# Nanobody substitutions against a PadR-family regulator

The target is a transcription regulator PadR N-terminal domain-containing protein from Bacillota.

Target sequence: MGGKSRGPLTEPMFYVLMAFLHGEMCGIDVAAFVEKKTRGRVKLGPGTLYTLLNKFQDEALIEEIDVEGRKRTYRLTAKGREAYEEELERLRACLRDAEEEEVL

Starting nanobody, numbered sequentially: QVQLQESGGGLVQAGGSLRLSCAASGSISKFYFLGWYRQAPGKLRELVAAIIKNIDNFYADSVKGRFTISRDNAKNTVYLQMNSLKAEDTAVYYCNANRVDDNELYEYWGQGTQVTVSS

Co-folded model of the target and the binder:
Amino acid sequence: MGGKSRGPLTEPMFYVLMAFLHGEMCGIDVAAFVEKKTRGRVKLGPGTLYTLLNKFQDEALIEEIDVEGRKRTYRLTAKGREAYEEELERLRACLRDAEEEEVL
Amino acid sequence: QVQLQESGGGLVQAGGSLRLSCAASGSISKFYFLGWYRQAPGKLRELVAAIIKNIDNFYADSVKGRFTISRDNAKNTVYLQMNSLKAEDTAVYYCNANRVDDNELYEYWGQGTQVTVSS
Repeated sequence: MGGKSRGPLTEPMFYVLMAFLHGEMCGIDVAAFVEKKTRGRVKLGPGTLYTLLNKFQDEALIEEIDVEGRKRTYRLTAKGREAYEEELERLRACLRDAEEEEVL
Repeated sequence: QVQLQESGGGLVQAGGSLRLSCAASGSISKFYFLGWYRQAPGKLRELVAAIIKNIDNFYADSVKGRFTISRDNAKNTVYLQMNSLKAEDTAVYYCNANRVDDNELYEYWGQGTQVTVSS
């Protein structure tokens, strides 16, 4: 297995990509989803939110599908879904390893 | 890594103008978000204006038409031109800049500059 996966996503990055599994969203929708999903543990301020959206657009993980004034609507690309799934599998592996150490 | 320093605050009469400056210790040309926030005593901090990559500049409804955000990449400086100032604009103003590099998110804040609008 010579190929490297992309590196770990930060927690906010992971949840932003997760939001787009639910369909097309604008930034406000993403922020609301992440806060509700994490029960307030992860809160996205405007700076973090739009920085991540621009990063993901630049990396082709999401794509813009509609622009109306300042509202921009995005959807997850195939590459974005792959990035999400790679991180999920990484987290599952970490959890399995940790659970093996919980022998009392 | 990047330090932000605000200047240009002070005391001004209602109807007057101020220009706030936020000087960065490094390049601002690659930042995805450059913003000005404010916080009045007893209130939550609010976003006032922002330059966002690939998006029209943001302005809070309370300042739209009176404030203008701009930047000078050669001087690594972000500006907030504040016209027709009102007593309600009295607050500490904070500069904020966000970028991402190699999957790391970097968030920078200045120390703040006081703006006081007297009636």

Every structure and outcome here comes from computational prediction, and none from experimental measurement.

## Tyr32→Glu

What happens if glutamate replaces this CDR1 tyrosine? The prediction is essentially unchanged. Tyrosine lies against target Thr51, Asn54 and Lys55 and hydrogen-bonds to Asp58, whereas glutamate keeps only Thr51 and brings like charge near Asp58. The contacts do not explain this tolerance, and tyrosine stays.

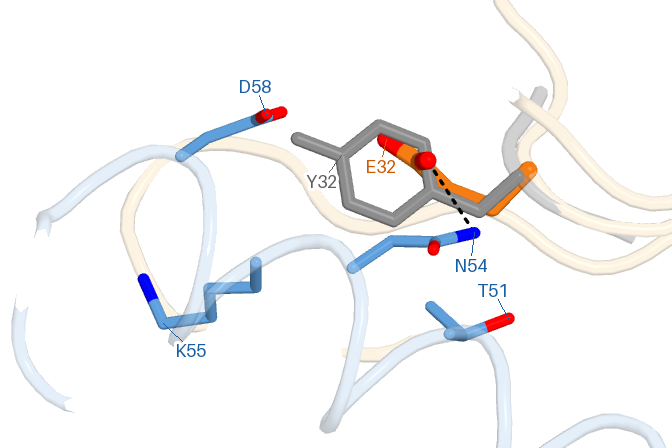
Tyr32→Glu beside target Thr51, Asn54, Lys55 and Asp58, with the old side chain gray, the new orange and the target blue. The close-ups each come from a single predicted structure, whose polar contacts are dashed; some don't hold up in repeat predictions, and the text doesn't count them.

## Lys53→Gly

Can CDR2 do without this side chain? The variant comes out behind in the prediction. Lysine forms a salt bridge with target Asp58, rests against target Asn54 and hydrogen-bonds to it through the backbone. Glycine holds no lasting contact, and its flexibility may also loosen the loop.

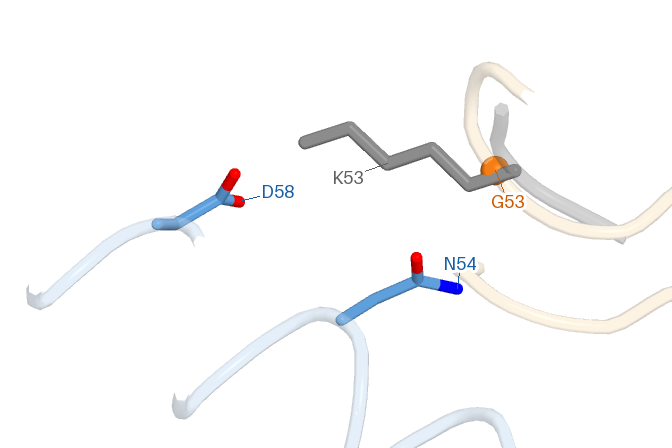
Lys53→Gly with target Asn54 and Asp58.

## Phe33→Asn

How does a small polar residue fare at this CDR1 position? The modelled interface deteriorates sharply. Phenylalanine covers target Pro46 and Gly47, a helical surface plausibly suited to a flat, nonpolar ring. With asparagine, the nanobody cannot be placed reliably.

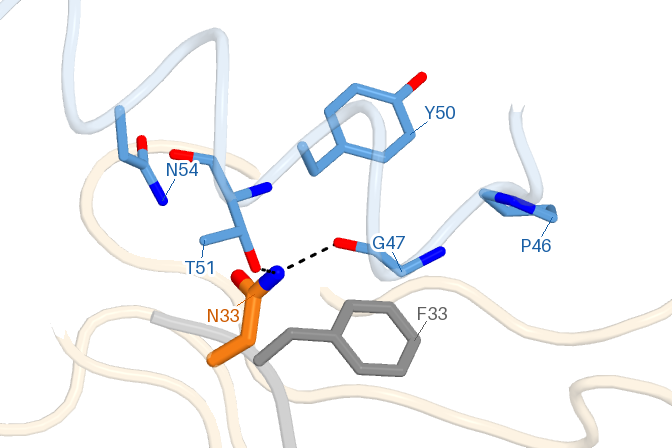
Phe33→Asn with target Pro46, Gly47, Tyr50, Thr51 and Asn54.

## Phe58→Asp

Does target Arg70 prefer an acid to the CDR2 ring lying against it? This variant is expected to be a far weaker binder. No dependable binding arrangement emerges, suggesting that opposite charge cannot replace the broad face an aromatic ring offers arginine.

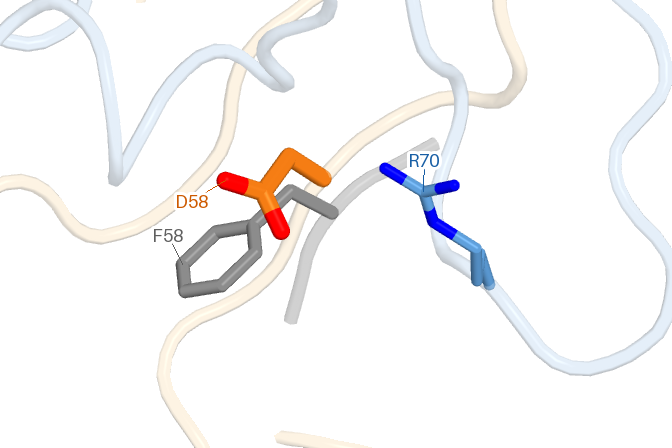
Phe58→Asp with target Arg70.

## Asp56→Pro

What does proline do in CDR2? The modelled interface improves. The backbone hydrogen bond to target Arg70 survives, and the proline ring now nestles against that residue too. Proline may also steady the loop. This variant becomes the working design.

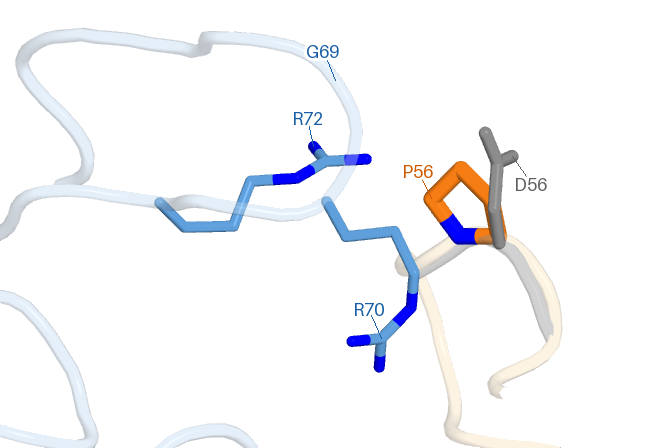
Asp56→Pro with target Gly69, Arg70 and Arg72.

## Ile55→Tyr

Is there room for an aromatic next door? The variant comes out ahead in the prediction. Isoleucine touches target Tyr50, Arg70 and Arg72. Tyrosine gives up Arg70 but keeps the other two and hydrogen-bonds to target Tyr74, so its ring and hydroxyl both seem useful. Tyr55 joins Pro56 in the working design.

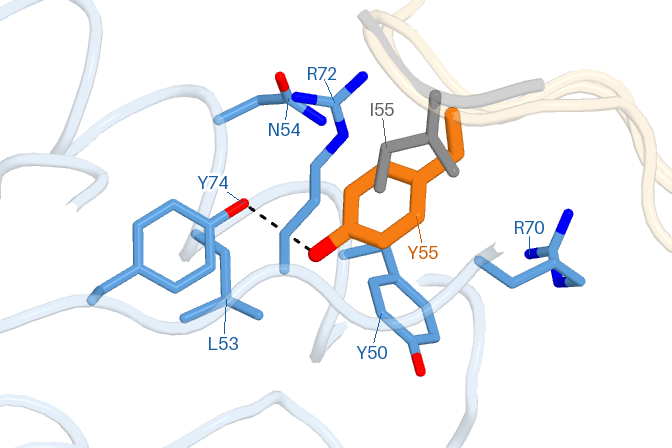
Ile55→Tyr with target Tyr50, Leu53, Asn54, Arg70, Arg72 and Tyr74.

## Asn98→Arg

Can this CDR3 position take a long, charged side chain? The variant falls far behind in the prediction. Asparagine sits against target Gly47, where space is probably limited. With arginine, the nanobody binds differently in the model, forming a salt bridge to target Glu35 while approaching the like charge of Lys43. Asparagine stays.

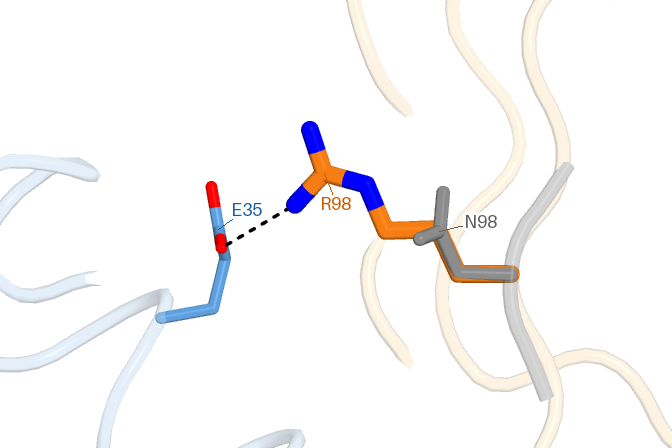
Asn98→Arg with target Glu35, the old binder overlaid on the new pose.

## Lys53→Thr

What if position 53 carries a short, neutral side chain? Predicted binding holds about level. Threonine loses the salt bridge to target Asp58 but preserves both the packing and the backbone hydrogen bond with target Asn54. The salt bridge therefore looks dispensable, though the working design keeps lysine.

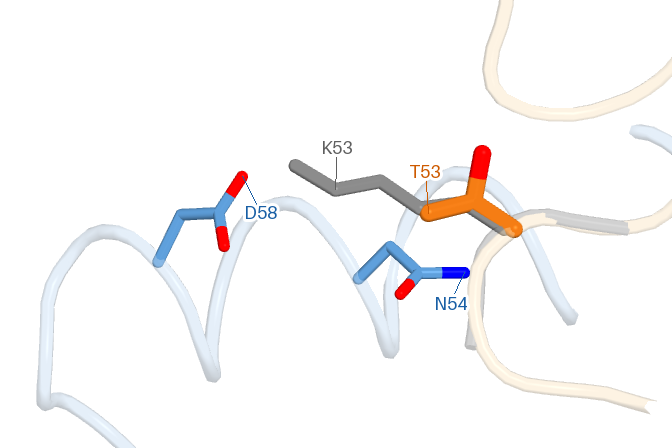
Lys53→Thr with target Asn54 and Asp58.

## Leu105→Glu

How does an acid fare in place of this CDR3 leucine? The modelled interface neither improves nor deteriorates appreciably. Leucine meets the nonpolar target residues Met13 and Leu52, while glutamate touches and hydrogen-bonds to Thr48 instead. One interaction may offset the other, and leucine stays.

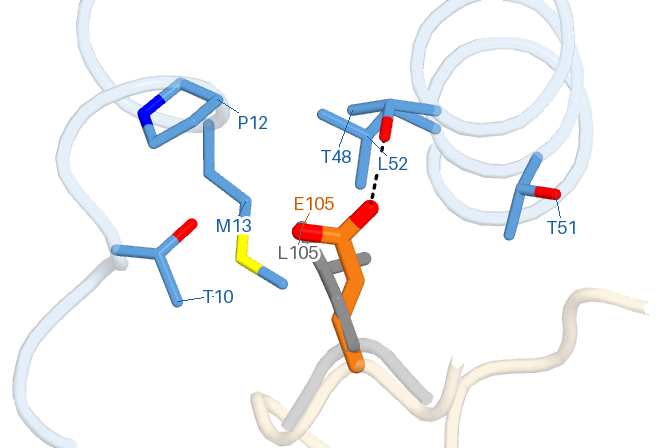
Leu105→Glu with target Thr10, Pro12, Met13, Thr48, Thr51 and Leu52.

## Ile52→Leu

Does it matter where a CDR2 side chain branches? Here the modelled interface deteriorates greatly. Both isomers touch target Tyr50, but the surroundings shift: binder Phe33 leaves target Pro46 for Tyr50, binder Asn54 loses its backbone hydrogen bond to Arg72, and Pro56 no longer rests against Arg70. New hydrogen bonds to target Gln57 and Gly47 do not compensate. Isoleucine's shape probably keeps its neighbours in place.

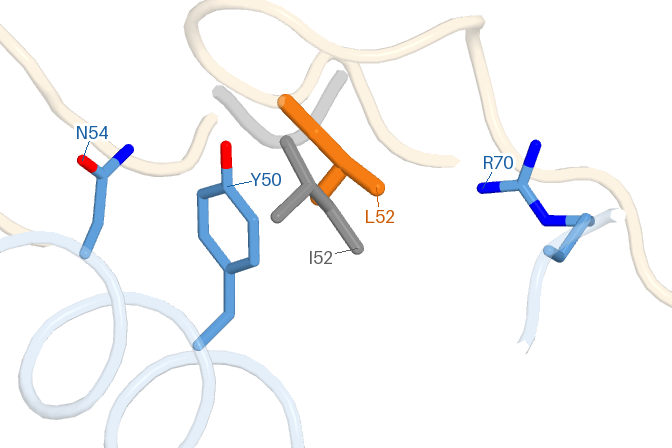
Ile52→Leu with target Tyr50, Asn54 and Arg70.

## Leu105→Arg

What about a positive charge at position 105? The variant is expected to be a weaker binder. Arginine abandons target Met13 and Leu52 for Thr48 and Thr51. Glutamate also gave up the nonpolar contacts, so the difference may lie in arginine's charge, its bulk or its lack of a hydrogen bond to Thr48.

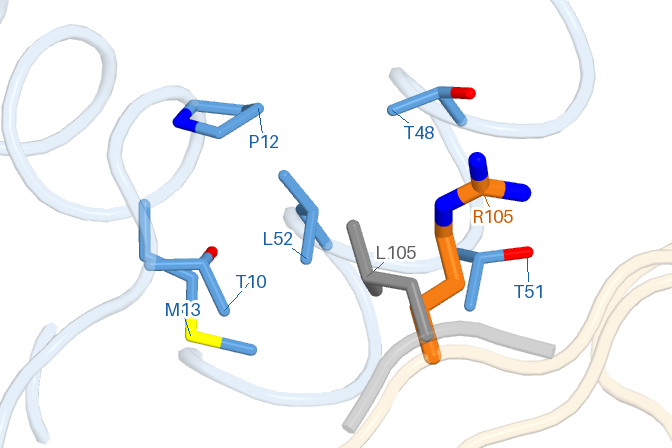
Leu105→Arg with target Thr10, Pro12, Met13, Thr48, Thr51 and Leu52.

## Asn103→Leu

Can a nonpolar residue stand in for this CDR3 amide? It comes out behind in the prediction. Asparagine hydrogen-bonds to target Lys55, whereas leucine only grazes Pro8 and Thr10. Binder Phe58 also loses contact with target Arg70. The position appears to suit a side chain capable of hydrogen bonding.

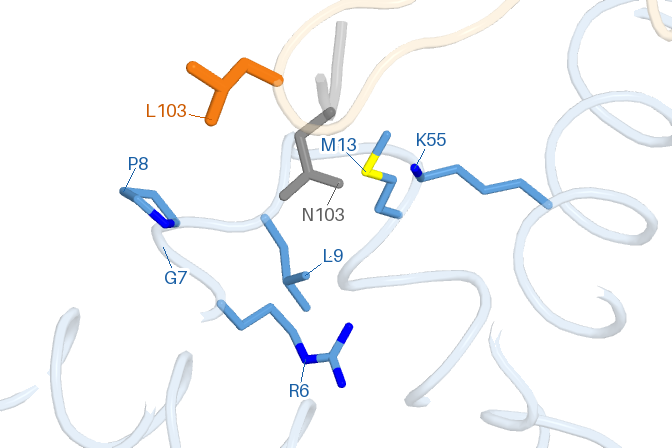
Asn103→Leu with target Arg6, Gly7, Pro8, Leu9, Met13 and Lys55.

## Val100→Ala

What follows from trimming this CDR3 side chain? The variant is expected to be a stronger binder. Valine touches target Thr51 and Lys55, and alanine only Lys55. Meanwhile, binder Asn103 trades its hydrogen bond with Lys55 for one to the backbone of target Gly7, and settles against Pro8. The smaller residue may let CDR3 fit the target's N-terminal loop more closely. Ala100 enters the working design.

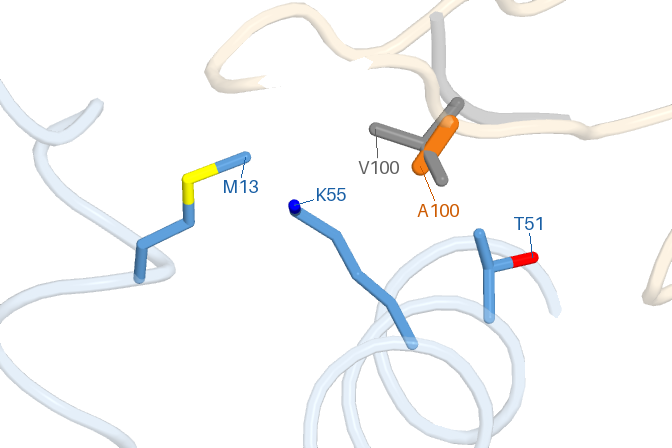
Val100→Ala with target Met13, Thr51 and Lys55.

## Lys53→Gln

How does a longer neutral residue compare with lysine? The two finish about even in the prediction. Like threonine, glutamine keeps the packing and backbone hydrogen bond with target Asn54 without a salt bridge to Asp58. Contact with that asparagine seems more important than charge. Lysine remains.

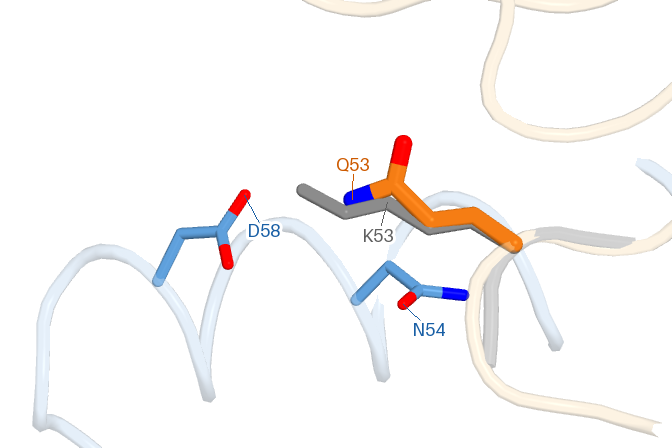
Lys53→Gln with target Asn54 and Asp58.

## Tyr55→Met

Can a flexible, nonpolar chain do this ring's job? The modelled interface deteriorates. Methionine touches target Tyr50, Arg70 and Arg72, as isoleucine did, but lacks the hydrogen bond to Tyr74. Binder Pro56 also stops resting against Arg70. Both comparisons favor tyrosine, without separating the value of its ring from that of its hydroxyl.

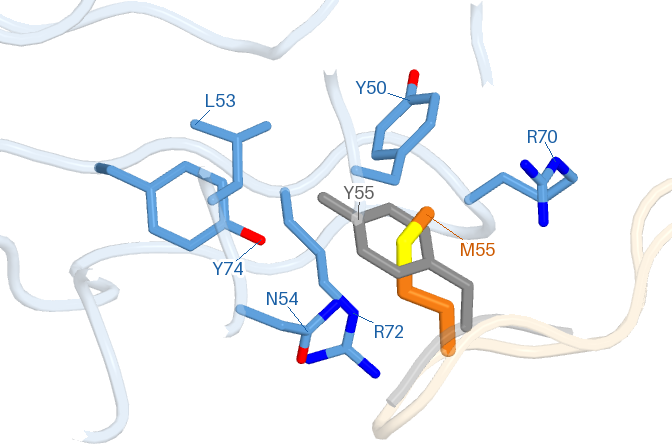
Tyr55→Met with target Tyr50, Leu53, Asn54, Arg70, Arg72 and Tyr74.

## Tyr32→Arg

What if position 32 offers target Asp58 an opposite charge? The variant comes out behind in the prediction. Arginine forms that salt bridge, keeps tyrosine's contacts with target Thr51, Asn54 and Lys55, and hydrogen-bonds to the same Asn54. However, binder Asn54 loses its own hydrogen bond to target Asn54. Competition for that partner is possible, though the contacts do not clearly explain why arginine fares worse than tyrosine when glutamate did not.

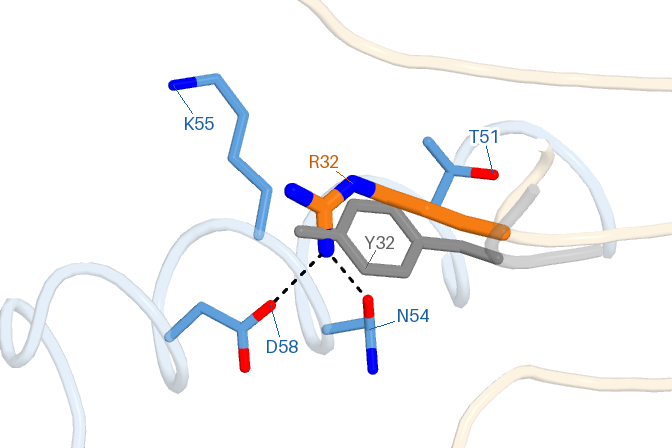
Tyr32→Arg with target Thr51, Asn54, Lys55 and Asp58.

## Ile55→Tyr + Asp56→Pro + Val100→Ala

The best design carries these three substitutions. It comes out far ahead of the starting nanobody in the prediction, with a confidently modelled interface.

Final sequence: QVQLQESGGGLVQAGGSLRLSCAASGSISKFYFLGWYRQAPGKLRELVAAIIKNYPNFYADSVKGRFTISRDNAKNTVYLQMNSLKAEDTAVYYCNANRADDNELYEYWGQGTQVTVSS

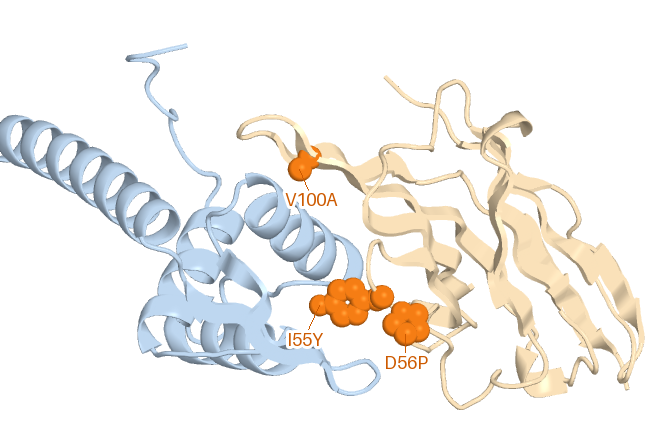
The final complex, with the target pale blue, the binder pale orange and the side chains changed by Ile55→Tyr, Asp56→Pro and Val100→Ala as orange spheres.

## What this target wants from a binder

The predictions favor closely fitted aromatic and nonpolar side chains: binder Phe33 over target Pro46 and Gly47, Ile52 against Tyr50, and Phe58 and Pro56 against Arg70. Tyrosine suits binder position 55, where it spans target Tyr50 and Arg72 and hydrogen-bonds to Tyr74.

In CDR3, they favor a compact Asn98 beside target Gly47, a small Ala100 beside Lys55, and a polar Asn103 that hydrogen-bonds to the backbone of Arg6, Gly7 and Pro8. Other binder positions allow more choice: lysine, threonine or glutamine at 53, tyrosine or glutamate at 32, and leucine or glutamate at 105.

The predictions most strongly disfavor small polar replacements for Phe33 or Phe58, leucine at 52 and arginine at 98. They also weigh against glycine at 53, methionine at 55, leucine at 103 and arginine at 32 or 105. Across these variants, shape and well-placed hydrogen bonds appear to matter more to predicted binding than salt bridges do.